# Redesigning a minibinder against EutK

The target was the BMC domain of EutK, a bacterial microcompartment shell protein from Escherichia coli.

Target sequence: ALGLLEVDGMVAAIDAADAMLKAANVRLLSHEVLDPGRLTLVVEGDLAACRAALDAGCAAAMRTGRVISRKEIGRPDDDTQWLVT

Starting binder: SSLMELLFRLLGGDGYKFLKELMKITGGDEKLMEKAIKELKKKLNYEFKKFIKKLNKEKSKKKQRKIVKERRKLVRKIEKETLKRAKERAKASN

In silico complex, binder last:
């Protein structure tokens, strides 16, 4: 499963990444900086772990920046497979 | 306002504290403040790009956590260094 968290703010992105890795057994795959300080954080693990990571990451990011979006993908498909490779 | 929005994107909520300290150091001189903020932006953007590359190469959760923690400390260090250089510039322009 995958969890995606799009964050606006450099410190917020760093704090979200720390919180996600601390809160759950997930592996972090970071992608795409479209603007300075805007990052999509991608975590991989089982669905429950991804949900826990997203909850923690979202909370951390909101304290220091903005959360643009969050999403859970239970099973990667062809359109999202590149996120894990 | 645009400076504050930029600081927020760089530092999050701590951008307000950085701006207040910078105003104190520079006496509100707009040119000195702009120079310091542009310098901060350039340095943080460079280091953030390196952080993303480093994070993407690392497969170990334990090592990823170390990278994230080191990066957070680096951001705070860059904030302090930027304020120090702004103080030196303000002193030199007297």
């Amino acid at each position: 499963a995958l969890g995606l968290l799009e964050v606006d703010g450099m410190v917020a992105a760093i704090d979200a990444a720390d919180a996600m890795l601390k809160a759950a057994n997930v592996r972090l795959l970071s992608h795409e900086v479209l603007d300075p300080g805007r990052l999509t954080l991608v975590v991989e693990g089982d669905l429950a772990a991804c949900r826990a990571a997203l909850d923690a990451g979202c909370a951390a990011a909101m304290r220091t920046g903005r959360v643009i979006s969050r999403k859970e993908i239970g099973r990667p498909d062809d359109d999202t497979q590149w996120l894990v490779t | 306002s645009s400076l504050m929005e930029l600081l927020f994107r760089l530092l999050g909520g701590d951008g307000y504290k950085f701006l207040k300290e910078l105003m104190k150091i520079t006496g509100g001189d707009e040119k000195l403040m702009e120079k310091a903020i542009k310098e901060l932006k350039k340095k943080l953007n460079y280091e953030f790009k390196k952080f993303i590359k480093k994070l993407n190469k690392e497969k170990s959760k334990k090592k990823q956590r170390k990278i994230v923690k080191e990066r957070r400390k680096l951001v705070r260090k860059i904030e302090k260094e930027t304020l120090k250089r702004a103080k030196e510039r303000a002193k030199a322009s007297n």

Every structure and change in binding described here was predicted, not measured.

1. The first design was p.Arg9His/p.Gln64Ile. The binder's Arg9, in helix 1, had formed salt bridges with target Asp8 and Asp35, while Gln64, in helix 4, had hydrogen-bonded to the backbone of target Leu28. With these substitutions, predicted affinity fell sharply, and the starting binder remained the parent sequence. No reliable binding arrangement emerged. Losing those polar contacts may have been responsible.

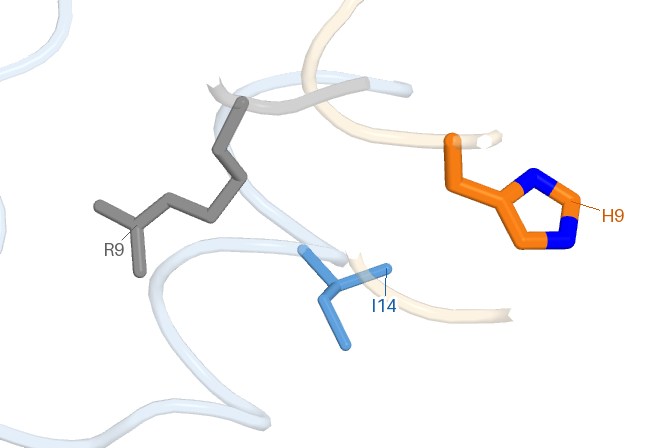
The p.Arg9His site near target Ile14, with the old binder overlaid on the new pose (old side chain gray, new one orange, target residues blue). Only one of the repeated predictions is pictured each time, with dashes for its possible hydrogen bonds; some don't hold up in repeat predictions, and the text doesn't count them.

2. Next came p.Phe8Leu/p.Arg9Ser/p.Lys61Phe. Beside the salt-bridging Arg9, binder Phe8 had rested against target Gly65 and Arg66, and Lys61, in helix 4, had hydrogen-bonded to the target backbone at Leu21 and Ala24. This variant was predicted to be a far weaker binder than the parent sequence. Its placement was too uncertain to show which change mattered.

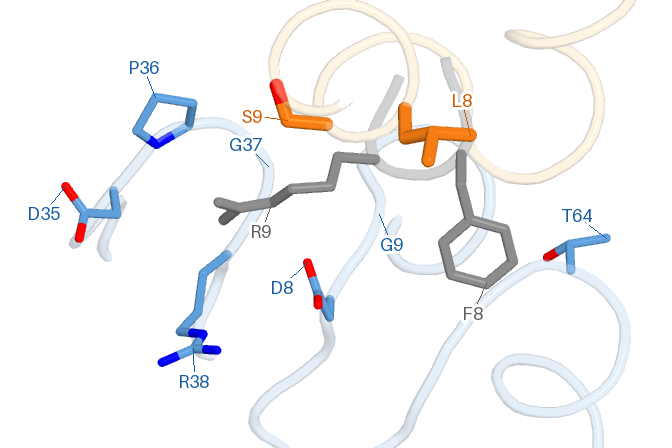
The p.Phe8Leu/p.Arg9Ser sites with target Asp8, Asp35, Pro36 and Thr64.

3. The design p.Gly13Lys/p.Ile52Trp/p.Val68Leu spanned helices 2, 3 and 4. Gly13 had shared a backbone hydrogen bond with target Thr64, Ile52 had touched target Val33 and Leu39, and Val68 had met target Ile14, Ala17 and Asp18. In the prediction, this form performed slightly better and became the parent sequence. Lys13 added contacts with target Met62 and Arg63, Trp52 lay against target Leu39 and Leu41, and Leu68 kept valine's partners. Fuller coverage of nonpolar surface may have helped, though no substitution was tested alone.

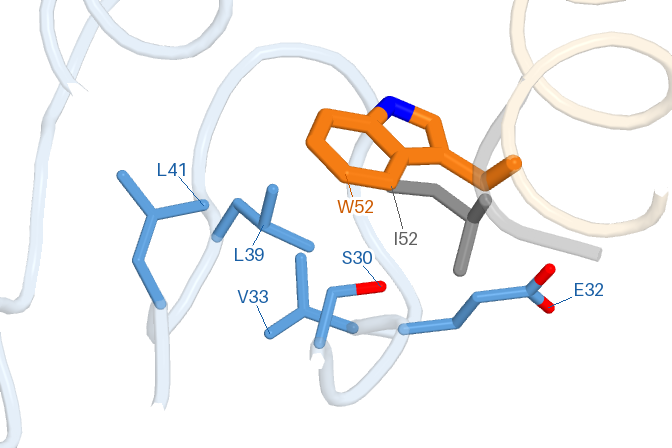
The p.Ile52Trp site with target Val33, Leu39 and Leu41.

4. The design p.Arg9Met/p.Arg65Tyr replaced two binder arginines: Arg9, paired with target Asp8 and Asp35, and Arg65 in helix 4, paired with target Asp18. As a result, modelled affinity dropped steeply, and the design was discarded. It had no dependable pose. Like the earlier designs lacking Arg9, it suggested that the acidic patch favors arginine, although other substitutions were always present.

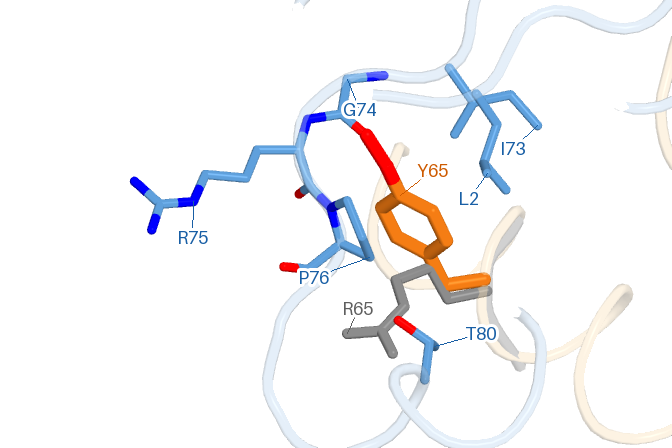
The p.Arg65Tyr site near target Ile73, Arg75 and Pro76, with the old binder overlaid on the new pose.

5. The substitution p.Lys41Gln altered a helix 3 residue that had no lasting contact with the target. The variant was computed to be a stronger binder and became the parent sequence. Gln41 made no consistent contact either, so the interface did not explain the gain.

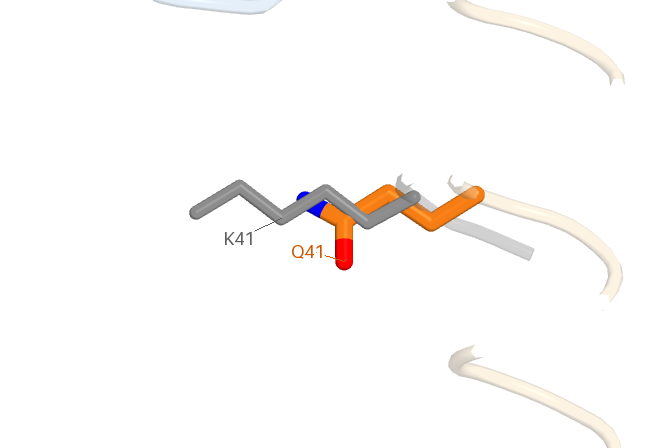
The p.Lys41Gln site, with no target residue close enough to draw.

6. In p.Phe48Trp/p.Asn56Thr/p.Arg72Phe, helices 3 and 4 changed. Phe48 had touched target Met10 and Leu39, Asn56 had hydrogen-bonded to target His31, and Arg72 had formed a salt bridge with target Asp15. This form was predicted to perform worse than the parent sequence and was dropped. Trp48 met target Met10 and Ile14, Thr56 touched target Ser30, and Phe72 only grazed the aspartate. The lost polar pairings plausibly outweighed the new packing.

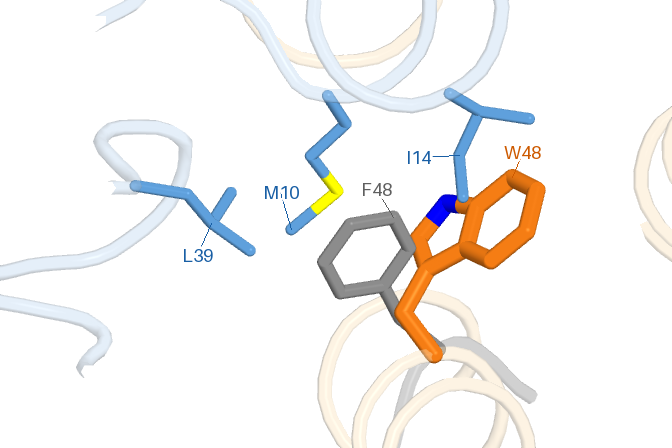
The p.Phe48Trp site with target Met10, Ile14 and Leu39.

7. The next design was p.Glu5Gln/p.Lys61Leu/p.Leu68Trp. Glu5, in helix 1, had paired with target Arg66 while sitting near the like-charged Asp8. Binder Lys61 had bonded to the target backbone, and Leu68 had nestled against target Ile14, Ala17 and Asp18. Expected affinity decreased greatly, and the parent sequence stayed. With no trustworthy pose, crowding by tryptophan and loss of lysine's hydrogen bonds remained only possible explanations.

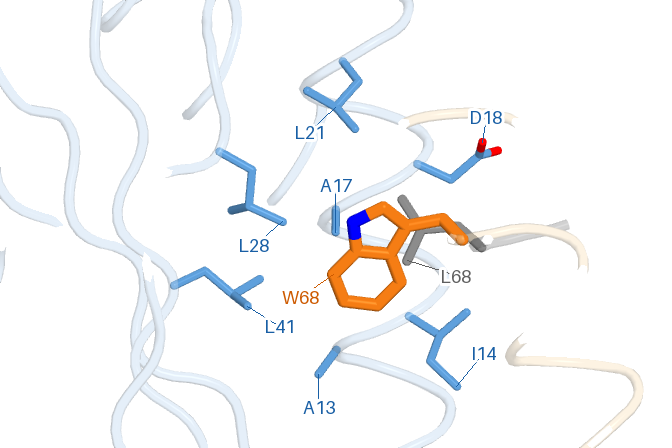
The p.Leu68Trp site with target Ile14, Ala17, Asp18 and Leu21.

8. The design p.Leu11Phe/p.Lys69His changed peripheral residues: Leu11, in helix 1, had brushed target Val11 and Thr64, and Lys69, in helix 4, had just reached target Asp18. The variant was a weaker predicted binder than the parent sequence and was set aside. Phe11 remained peripheral, while His69 hydrogen-bonded to target Asp18. The salt bridge from binder Glu5 to target Arg66 disappeared, but the contacts gave no clear cause.

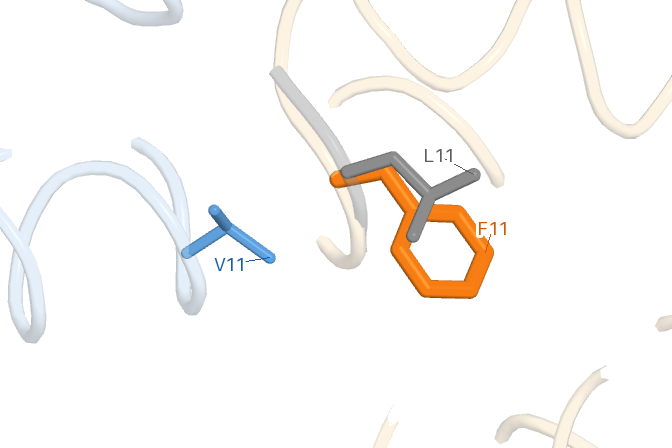
The p.Leu11Phe site with target Val11.

9. Then came p.Phe48Met/p.Arg71Met. Phe48 had leaned on target Met10 and Leu39, and Arg71, in helix 4, on target Ile14. Against the target, this form performed far better in the prediction and became the parent sequence. Met48 touched target Met10, Met71 touched target Ile14, and binder Trp52 now reached target Ala13. Flexible, uncharged methionines may have fitted this nonpolar patch better than a rigid ring or a charged group, though their contributions could not be separated.

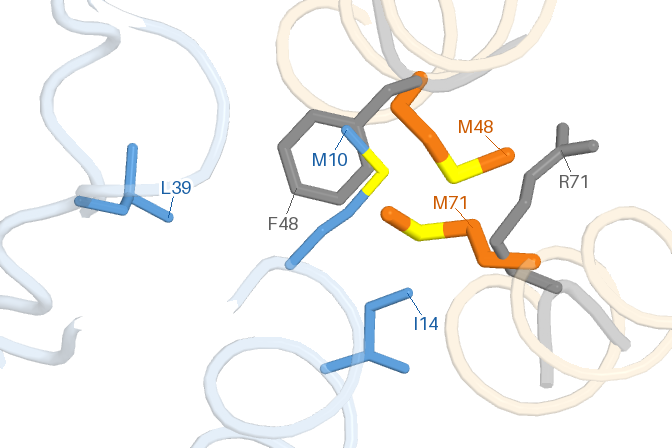
The p.Phe48Met/p.Arg71Met sites with target Met10, Ile14 and Leu39.

10. The design p.Trp52Leu/p.Glu88Lys replaced Trp52, which had spanned target Ala13, Ile14, Leu39 and Leu41, and Glu88, a helix 4 residue without a regular partner. Computed affinity decreased as a result, so neither substitution was kept. Leu52 reached only target Leu39, suggesting that the smaller side chain left this hydrophobic surface underfilled.

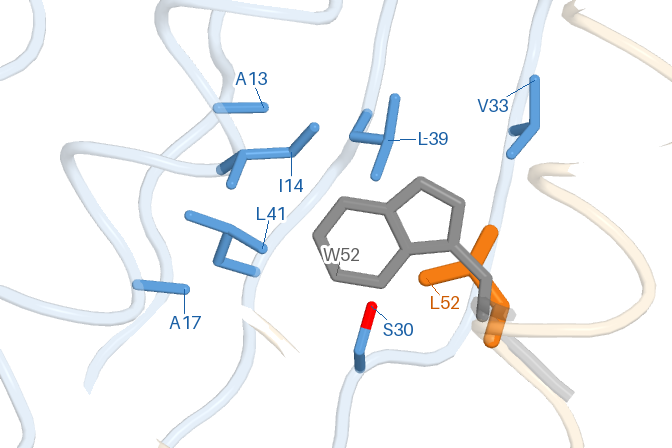
The p.Trp52Leu site with target Ala13, Ile14, Leu39 and Leu41.

11. Next was p.Phe8Tyr/p.Leu55Phe. Phe8 had lain against target Gly65 and Arg66, while Leu55, in helix 3, had no persistent contact in the parent sequence. The variant was modelled as a slightly stronger binder and was carried forward. Tyr8 kept the same partners, and Phe55 reached target Leu21 and Leu28. That added hydrophobic packing was a plausible, though unisolated, source of the gain.

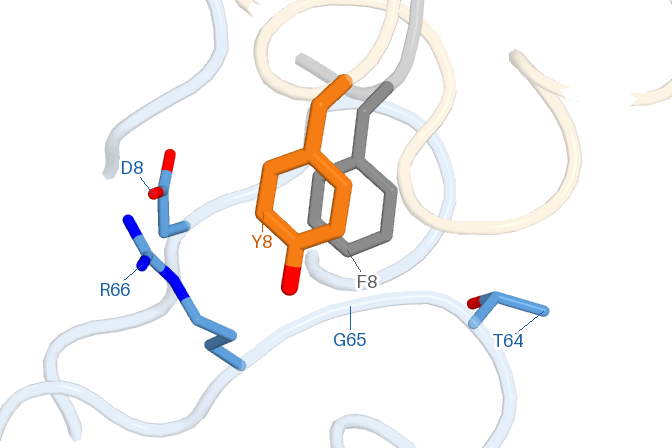
The p.Phe8Tyr site with target Asp8, Thr64, Gly65 and Arg66.

12. The substitution p.Arg65Ser shortened a side chain that had formed a salt bridge with target Asp18 and touched target Leu21 and Lys22. This form was predicted to perform on a par with the parent sequence, which was retained. Ser65 only skimmed target Asp18 and Leu21, so the arginine's contacts apparently brought little net benefit.

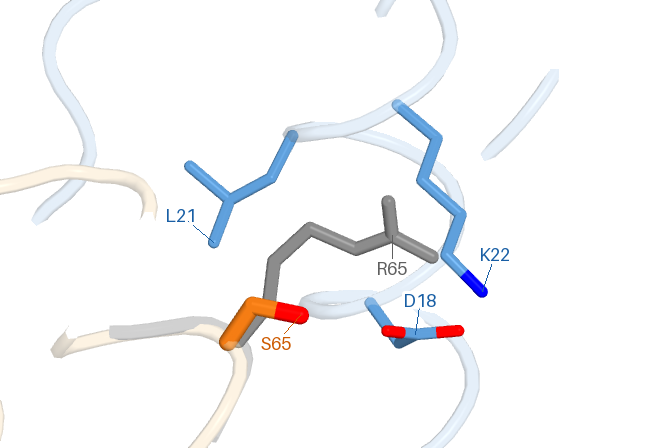
The p.Arg65Ser site with target Asp18, Leu21 and Lys22.

13. The design p.Glu21Lys/p.Arg76Lys altered residues in helices 2 and 4 that had not steadily engaged the target. Predicted affinity held, and the parent sequence was unchanged. Neither lysine found a partner, which probably explained the lack of effect despite some shifted contacts elsewhere.

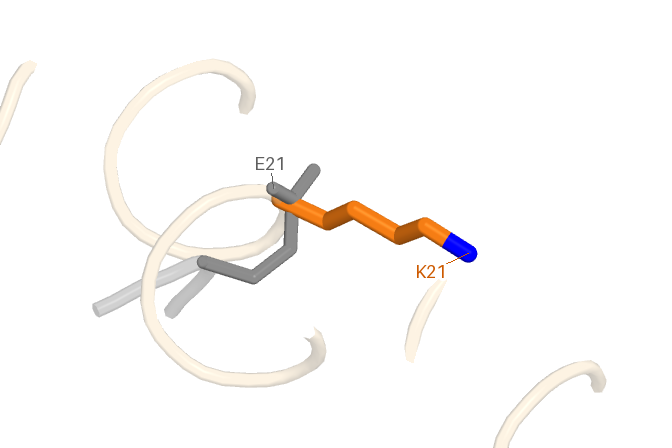
The p.Glu21Lys site, with no target residue near enough to show.

14. The substitution p.Asn45Ser changed a helix 3 residue that had rested on target Pro36. The variant was a slightly stronger binder in the prediction and became the parent sequence. Ser45 hydrogen-bonded to target Asp35, suggesting that a small hydroxyl-bearing side chain suited this loop.

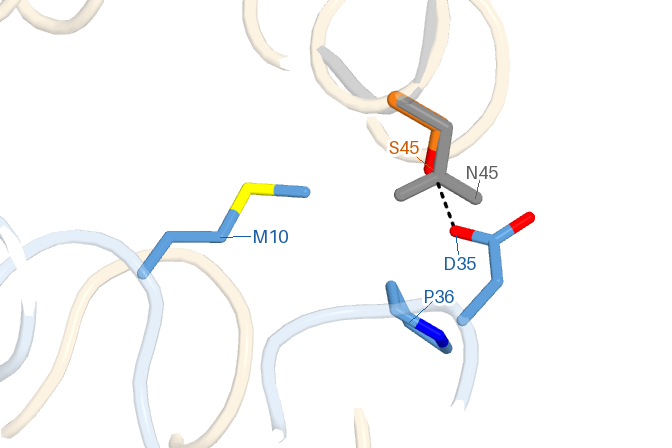
The p.Asn45Ser site with target Met10, Asp35 and Pro36.

15. The substitution p.Lys13Ser replaced a lysine that had touched target Arg63 and hydrogen-bonded to the target backbone there and at Thr64. This form's computed binding was about level with that of the parent sequence, so lysine stayed. Ser13 kept only the backbone bond to target Thr64, as glycine had, implying that the side chain mattered little.

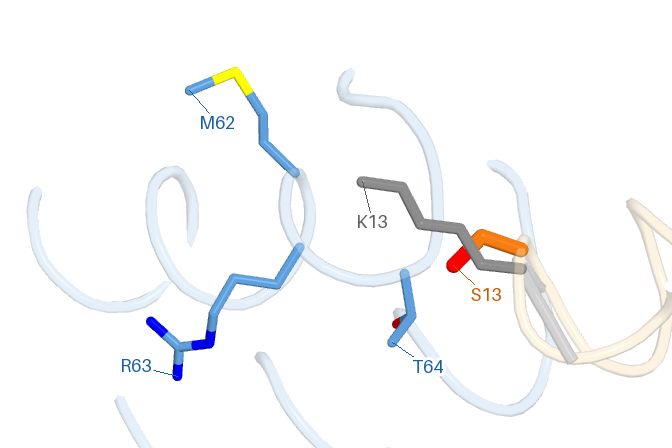
The p.Lys13Ser site with target Met62, Arg63 and Thr64.

The best overall was design 14, p.Phe8Tyr/p.Gly13Lys/p.Lys41Gln/p.Asn45Ser/p.Phe48Met/p.Ile52Trp/p.Leu55Phe/p.Val68Leu/p.Arg71Met. It had a confidently modelled interface and was predicted to bind far better than the starting binder.

Final binder: SSLMELLYRLLGKDGYKFLKELMKITGGDEKLMEKAIKELQKKLSYEMKKFWKKFNKEKSKKKQRKILKEMRKLVRKIEKETLKRAKERAKASN

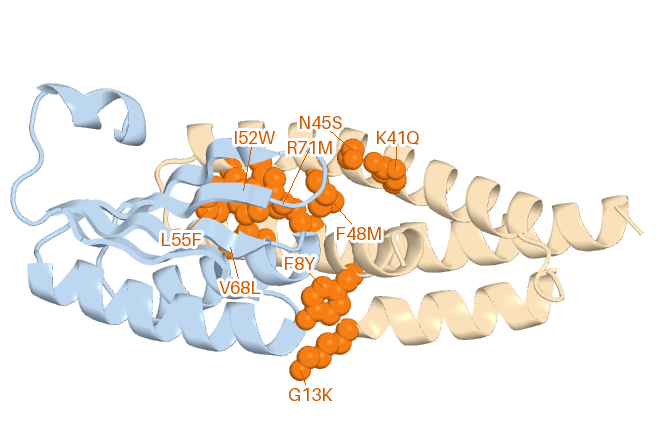
The final complex, with the target pale blue, the binder pale orange and the substituted side chains as orange spheres.

The predictions favored a binder that covers EutK's nonpolar surface with well-fitted side chains. That meant tryptophan at binder position 52 over target Ala13, Ile14, Leu39 and Leu41, methionines at 48 and 71 against target Met10 and Ile14, phenylalanine at 55 against target Leu21 and Leu28, and leucine at 68 beside target Ala17. These arrived in combinations, so individual credit remained uncertain.

Around that core, the favored binder had an aromatic ring at 8, Arg9 facing target Asp8, Ser45 facing target Asp35, Arg72 facing target Asp15, and Lys61 and Gln64 bonding to the target backbone. Glutamine at 41 helped for unclear reasons, while positions 13 and 65 tolerated serine. The predictions disfavored designs that replaced Arg9, shrank Trp52, put tryptophan at 48 or 68, or made 61, 64 or 72 hydrophobic, although each of those changes came with others.